# Designing a minibinder against an Actinomycetes PIN domain protein

The target was a PIN domain-containing protein from Actinomycetes.

Target sequence: MNVLLDTHTFVWLVSTPSKLDADALKVLSRSDTNLWVTAGSAWEIGVKTRLGRLDGDALLSTWSEVVADMSASELAIDSQDAILAARLPWEHRDPFDRVVVAQALRRNLTIATRDARILHAALTPTMKV

Starting binder sequence: NLKEEYEEAYEDFADYAFGLGLTLATKPGIEVDDDPDDDPEEILEKYEKVISENEFSSENEKIIKDFFEKMKEYYEKMKEILKKQ

Computed backbone of the complex, before any changes:
């Protein structure tokens, strides 16, 4: 199973995995589950840290080690991701969420999320966490 | 418009709630049973209870209070927007 983590799921998974649904955590922890993390999440955490809405500096400084420790793969944002994100037939305007959805669509990934807007959009396969 | 104003206030509220949850998680054994579908008042009550039932370092205590006061600020903004409807 190929799973793209949204930003909140990634942060809970690396900090406090008990925050996530127990059945979802079992699936995410399987050796045959391939985890993906987007550069969009680093960007979102960086912006929100600069705005004083979370304290993400330590996570950003250790990003590569954290992603490697999870055995997760990183996604860069390419122009095709950005173009699709801008053009999604979706009223939700959050650019970070739109990039996550676009990247999942282009790579046939399932999004692990508890965000109701992503879960109910029916744009991608999703896994509630 | 009023729908957009409410959504922006809610996003700000949710950002501070997420940041507060991360700060509280630095103390082992603390869990906040928050649900993304909870109304903002229920979320505030859950966090207030966790904060009142636990002791934190003086540095973390300041951060926790600041984040919680911001959550309350945006909750009041949401209530004001609803009154305009």
């Amino acid at each position: 199973m190929n799973v793209l983590l949204d930003t909140h799921t990634f942060v809970w998974l690396v900090s406090t995995p008990s925050k996530l649904d127990a059945d979802a955590l079992k699936v995410l922890s399987r050796s045959d589950t391939n985890l993906w993390v987007t550069a969009g999440s680093a960007w979102e955490i960086g912006v929100k840290t600069r705005l004083g809405r979370l304290d993400g500096d330590a996570l950003l400084s250790t990003w590569s080690e954290v992603v490697a420790d999870m055995s997760a793969s990183e996604l860069a944002i390419d122009s095709q991701d950005a173009i699709l994100a801008a053009r999604l037939p979706w009223e939700h305007r959050d650019p970070f969420d739109r990039v996550v959805v676009a990247q999942a669509l282009r790579r046939n990934l399932t999004i692990a999320t508890r965000d109701a807007r992503i879960l109910h959009a029916a744009l991608t396969p999703t896994m509630k966490v | 418009n009023l729908k957009e104003e409410y959504e922006e206030a809610y996003e700000d509220f949710a950002d501070y709630a997420f940041g507060l949850g991360l700060t509280l998680a630095t103390k082992p054994g603390i869990e906040v049973d928050d649900d993304p579908d909870d109304d903002p008042e229920e979320i505030l009550e859950k966090y207030e209870k966790v904060i009142s039932e636990n002791e934190f370092s003086s540095e973390n205590e300041k951060i926790i209070k600041d984040f919680f006061e911001k959550m309350k600020e945006y909750y009041e903004k949401m209530k004001e927007i609803l009154k305009k409807q």

All structures here were computed, and every effect on binding is a prediction drawn from them rather than a measurement.

## Design 1: Y16->F

Y16, in the binder's first helix, lay against target R53. The mutation Y16->F was modeled, and it appeared to enhance binding, so this became the working design. F16 kept the R53 contact, suggesting that the ring sufficed without its hydroxyl. Elsewhere, binder K27 formed a salt bridge with target D55, and binder E31 reached target T16 and S18.

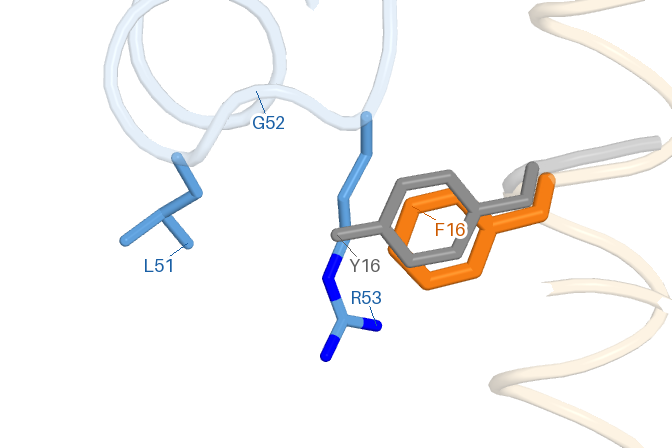
Y16->F beside target L51, G52 and R53, with the old side chain gray, the new one orange and target residues blue. Throughout, dashed lines are the polar contacts of just the one model drawn; the description keeps to bonds found in a majority of the models.

## Design 2: F67->Y

F67, in the binder's third helix, touched target R53 and L54. The F67->Y variant was predicted to bind about as strongly as the working design and was not kept. Y67 touched only R53. New contacts from the binder's loop may have offset the loss of those made by K27 and E31.

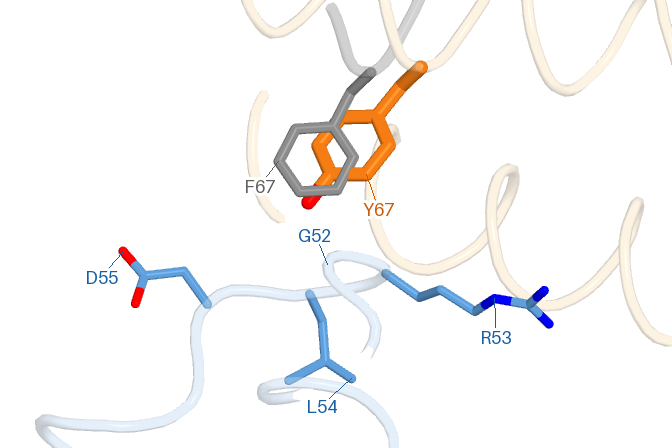
F67->Y near target R53, L54 and D55.

## Design 3: G19->D + D37->I

Binder G19, in the first helix, grazed target R53 and L54, while loop residue D37 paired with target K128. The binder bearing both mutations fell far short of the working design in predicted binding. No reliable pose emerged. Aspartate may have crowded a space suited to glycine, or the removed salt bridge may have mattered.

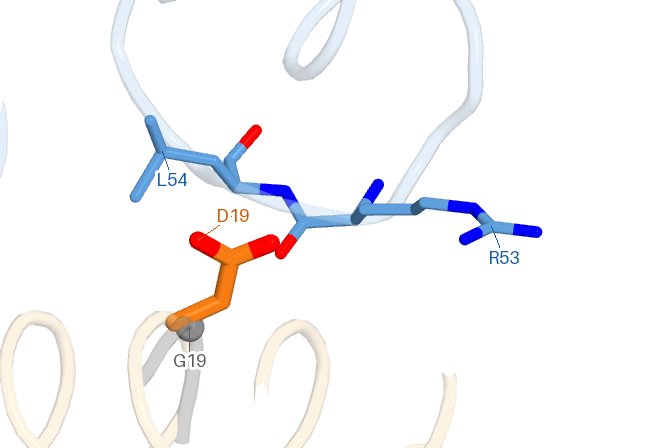
G19->D near target R53 and L54, with the variant overlaid on the earlier design's pose.

## Design 4: G21->S + L22->Y + F67->Y

Binder G21 brushed target W12, L22 rested on target V11 and W12, and F67 met target R53 and L54. When these mutations were introduced, predicted binding improved, and all three were carried forward.

S21 settled against W12 and hydrogen-bonded to target K19. Y22 covered V11 and W12 and extended to target S15 and L54, while Y67 hydrogen-bonded to the target backbone at L54 and D55. Since F67->Y alone had been neutral, fuller coverage around W12 was a plausible contributor, though no mutation could take sole credit.

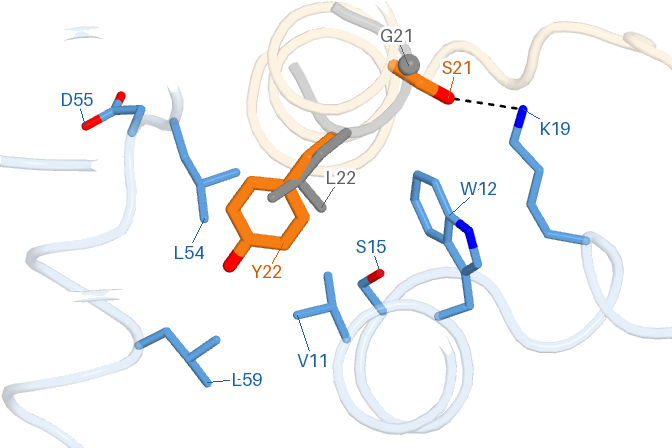
L22->Y + G21->S near target V11, W12, S15, K19 and L54.

## Design 5: P28->V + E69->N

Neither P28, in the binder's first helix, nor E69, in its third, had a lasting target contact. In the model, P28->V + E69->N appeared to strengthen binding, and both joined the working design.

The new residues also stayed off the target, but binder D15 and A25 regained close contact with target K48 and T16, respectively. The effect was presumably indirect. Proline lacks the backbone NH that helices use for hydrogen bonding, so replacing it may have helped.

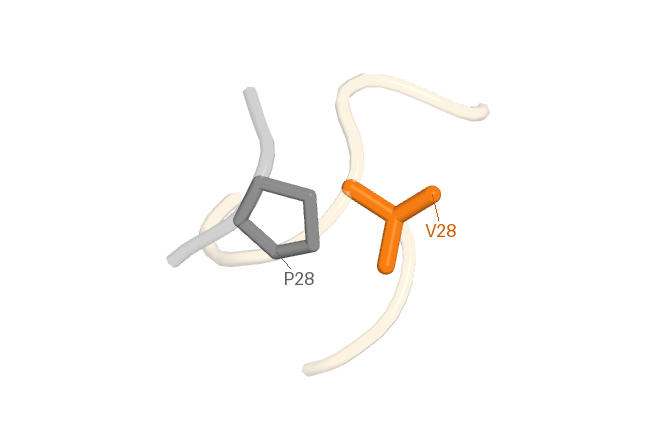
P28->V, with no target residue close enough to draw.

## Design 6: Y10->Q + F18->M + Y74->D

Binder F18 nestled among target H8, V11, W12 and L54. Y74 skimmed target R53, and Y10 made no consistent contact. This variant was predicted to bind far less strongly than the working design.

M18 retained only H8, Q10 and D74 did not engage the target, and binder S21 lost its contacts. Flexible methionine probably filled the hydrophobic site less well than a ring, although removing the tyrosines could also have disturbed the binder's fold.

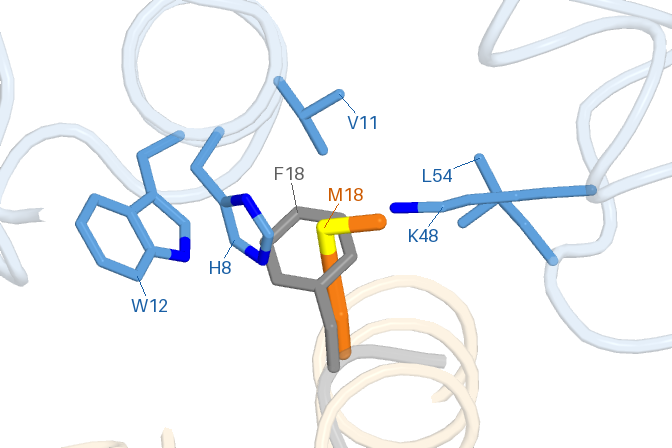
F18->M among target H8, V11, W12 and L54.

## Design 7: T26->F

T26, in the binder's first helix, lightly touched target S15 and T16. The binder bearing T26->F greatly underperformed the working design in the predictions. F26 found no stable contact, and binder E31 slipped away from target K19. The ring may have been too bulky here, but the contacts did not explain so large a drop.

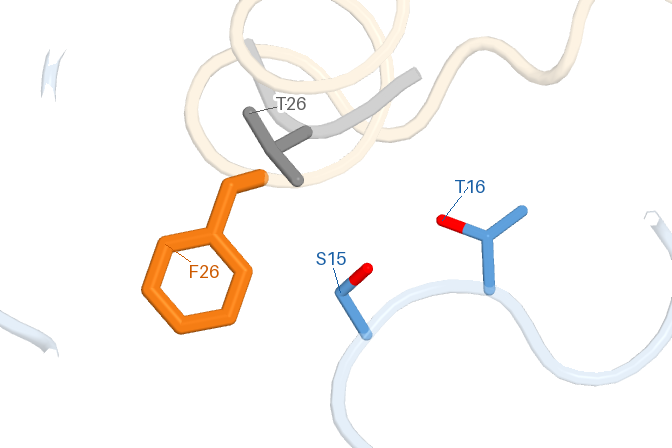
T26->F beside target S15 and T16.

## Design 8: F16->Y + Y67->R

Binder F16 and Y67 both lay against target R53, and Y67 also bonded to the backbone of target L54 and D55. With these mutations introduced, predicted binding declined.

Y16 still touched R53. R67 contacted R53 and L54, hydrogen-bonded to the backbone of target G52 and formed a salt bridge with D55, while binder K27 lost its own bridge to D55. One ion pair may simply have replaced another, and undoing the mutation of Design 1 probably added a cost.

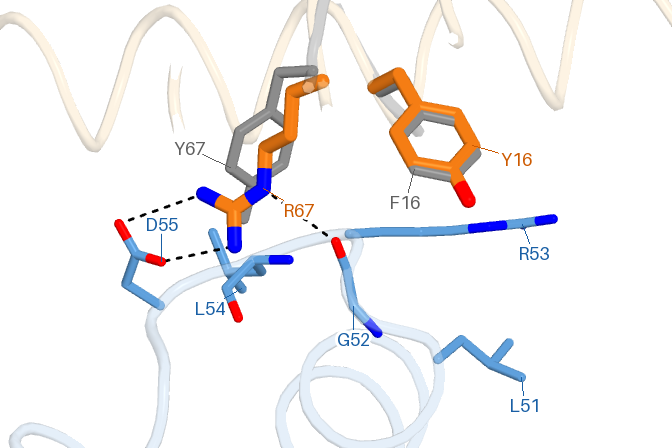
Y67->R + F16->Y around target G52, R53, L54 and D55.

## Design 9: F16->N + F18->L + T26->N

Binder F16 leaned on target R53, F18 occupied the hydrophobic site around target W12, and T26 bordered target S15 and T16. Modeled together, these mutations appeared to impair binding severely.

Neither asparagine held a target contact. L18 kept target H8, V11 and W12 but missed L54, and binder S21 and Y22 both lost W12. Removing the aromatic rings likely loosened the central packing, although the individual effects could not be separated.

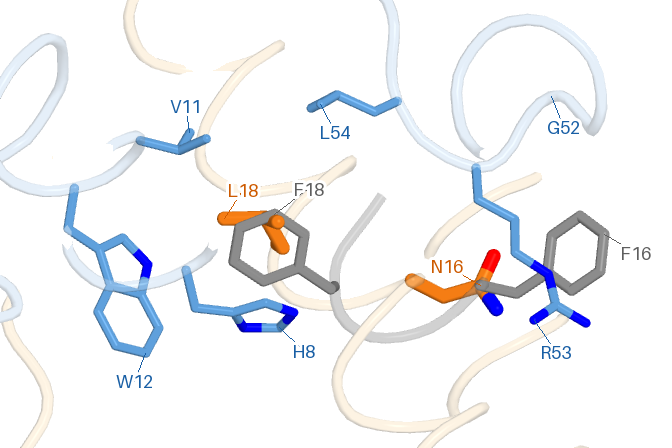
F18->L + F16->N near target H8, V11, W12, R53 and L54.

## Design 10: S21->A + Y22->F + P36->D

Binder S21 touched target W12 and hydrogen-bonded to K19, Y22 covered target V11, W12 and L54, and loop residue P36 met target R114. The variant's predicted binding was about equal to that of the working design, which was retained.

A21 and F22 preserved the nonpolar contacts, the K19 hydrogen bond disappeared, and D36 added a salt bridge with R114. Packing therefore seemed more important than either hydroxyl, unless the new bridge masked a loss.

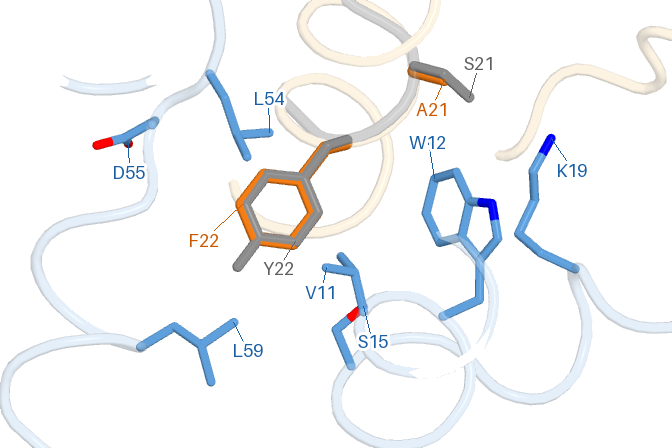
Y22->F + S21->A near target V11, W12, K19 and L54.

## Design 11: S21->K

Binder S21 sat against target W12, within hydrogen-bonding reach of target K19. The binder bearing S21->K underperformed the working design in predicted binding. K21 touched both residues but brought its positive charge near target R114, and binder D34 lost its salt bridge to K19. Repulsion in these basic surroundings was a likely cause.

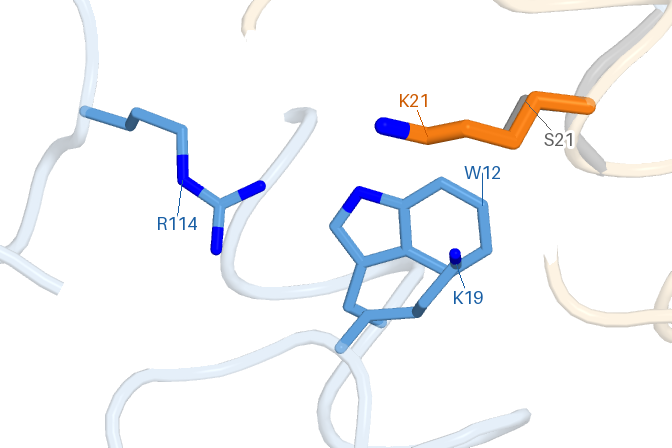
S21->K among target W12, K19 and R114.

## Design 12: F16->I + Y22->F + A25->Q

Binder F16 contacted target R53, Y22 lay over target V11, W12 and L54, and A25 met target T16. When all three were mutated, predicted binding fell steeply.

I16 and Q25 kept their partners, but F22 shifted from W12 toward target S15 and D55, and binder D15 lost its close packing with R53. Because F22 had been tolerated in Design 10, the branched I16 or the longer Q25 seemed more likely to have upset the fit.

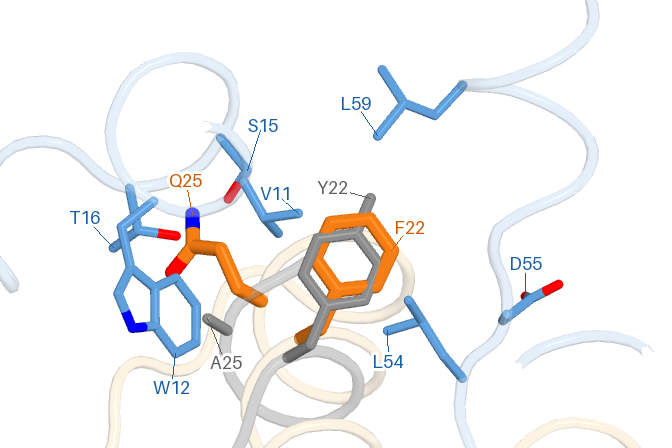
Y22->F + A25->Q near target V11, W12, S15, T16 and L54.

## Design 13: E11->D

Binder E11 formed a salt bridge with target R117 but lay near the like-charged target D94. In the model, E11->D appeared to leave binding essentially unaffected, and it was not adopted. The shorter D11 kept the bridge and avoided D94, suggesting that the repulsion had cost little.

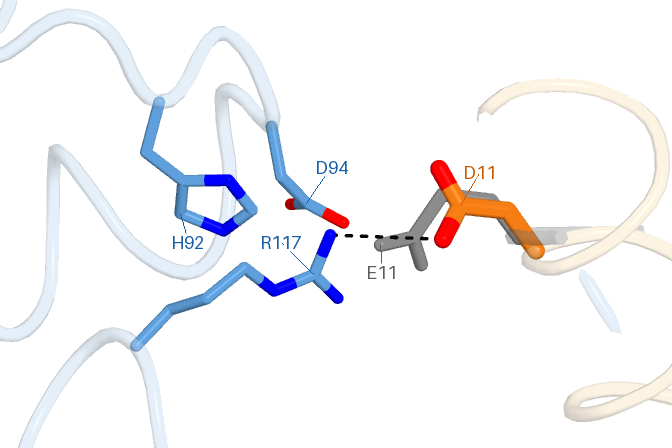
E11->D near target H92, D94 and R117.

## Design 14: D15->E + T23->H + D34->W

Binder D15 fitted against target K48 and R53, forming salt bridges with both. T23 grazed target D55, and loop residue D34 paired with target K19. The variant was predicted to bind much more weakly than the working design.

E15 kept its bridges but no longer fitted closely against R53. H23 hydrogen-bonded to D55, which lost its bridge to binder K27. W34 only brushed K19, and binder S21 lost its bond to that lysine. Disruption of this polar network probably outweighed the new hydrogen bond.

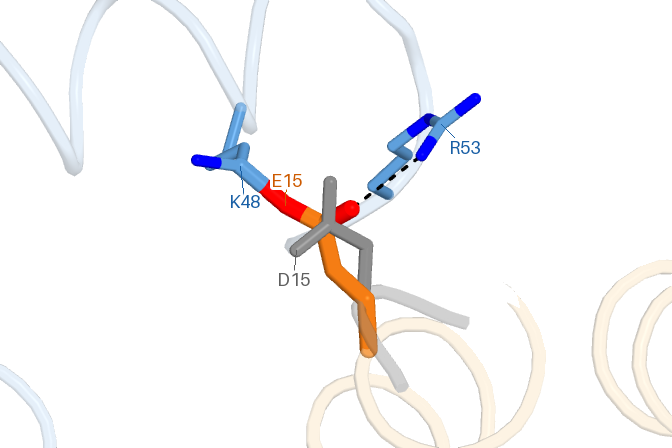
D15->E beside target K48 and R53.

## Design 15: K65->R

K65, in the binder's third helix, had no persistent target contact. The binder bearing K65->R performed like the working design in the predictions and was set aside. R65 preserved the charge and also stayed off the target, which plausibly explained the result.

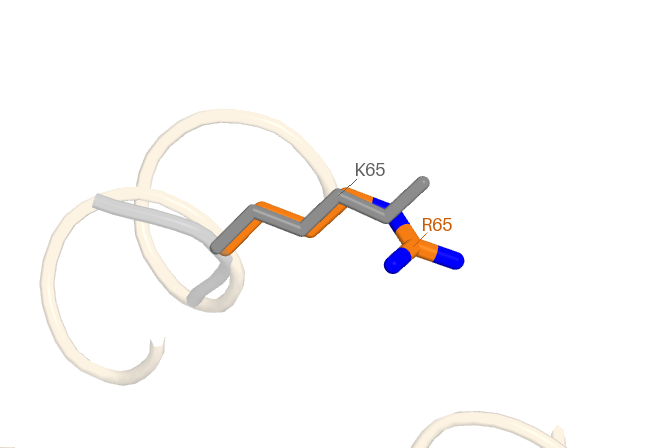
K65->R, with no target residue within drawing range.

## Design 16: D39->P

D39 lay in the binder's loop without a regular target partner. When D39->P was introduced, predicted binding held steady, so the working design stood. P39 made no lasting contact either, and the loop apparently accommodated its rigidity.

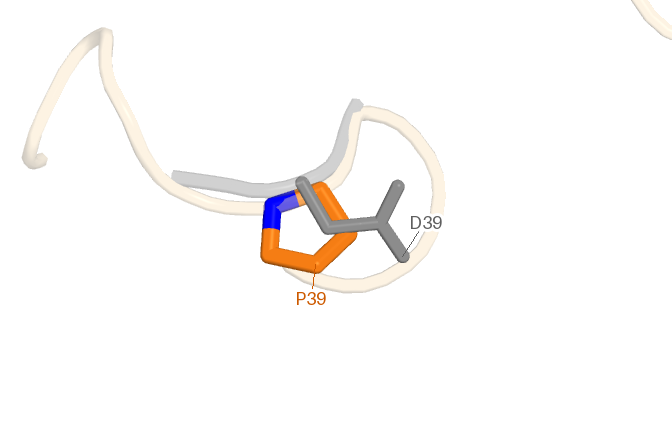
D39->P, with no target residue near enough to show.

## The final design

Design 5 was the best overall, carrying Y16->F + G21->S + L22->Y + P28->V + F67->Y + E69->N. It was predicted to bind far better than the starting binder, and its interface was modeled with confidence.

Final binder sequence: NLKEEYEEAYEDFADFAFGLSYTLATKVGIEVDDDPDDDPEEILEKYEKVISENEFSSENEKIIKDYFNKMKEYYEKMKEILKKQ

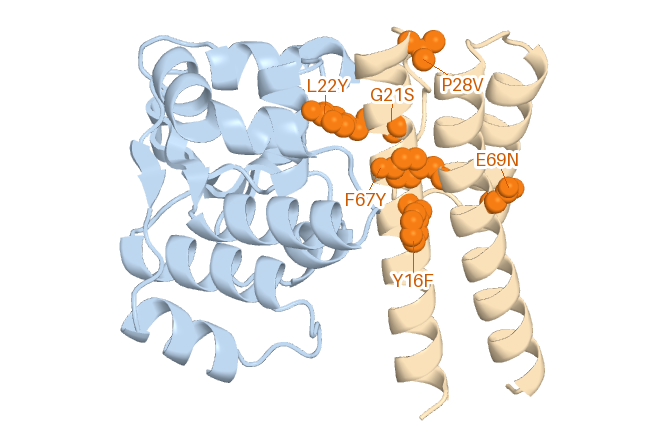
The final complex, with the target pale blue, the binder pale orange and side chains that differ from the start shown as orange spheres.

## What the target wanted from a binder

The predictions favored aromatic residues at binder positions 18 and 22, covering the target's hydrophobic patch of V11, W12 and L54. Against target R53 they favored phenylalanine at 16, with tyrosine or phenylalanine at 67. Small side chains appeared to suit positions 19, 21, 25 and 26, although only 21 and 26 were mutated alone.

Around this center, the favored models matched charges. Binder E4 paired with target R93, an acid at 11 with R117, D12 with R53, D15 with K48 and R53, D34 with K19, and K27 with D55.

The predictions argued against lysine at 21, a bulky ring at 26, and combinations that removed the rings at 16 or 18 or disturbed the contacts to target K19. A new salt bridge or hydrogen bond did not by itself improve predicted binding, particularly when existing contacts were lost.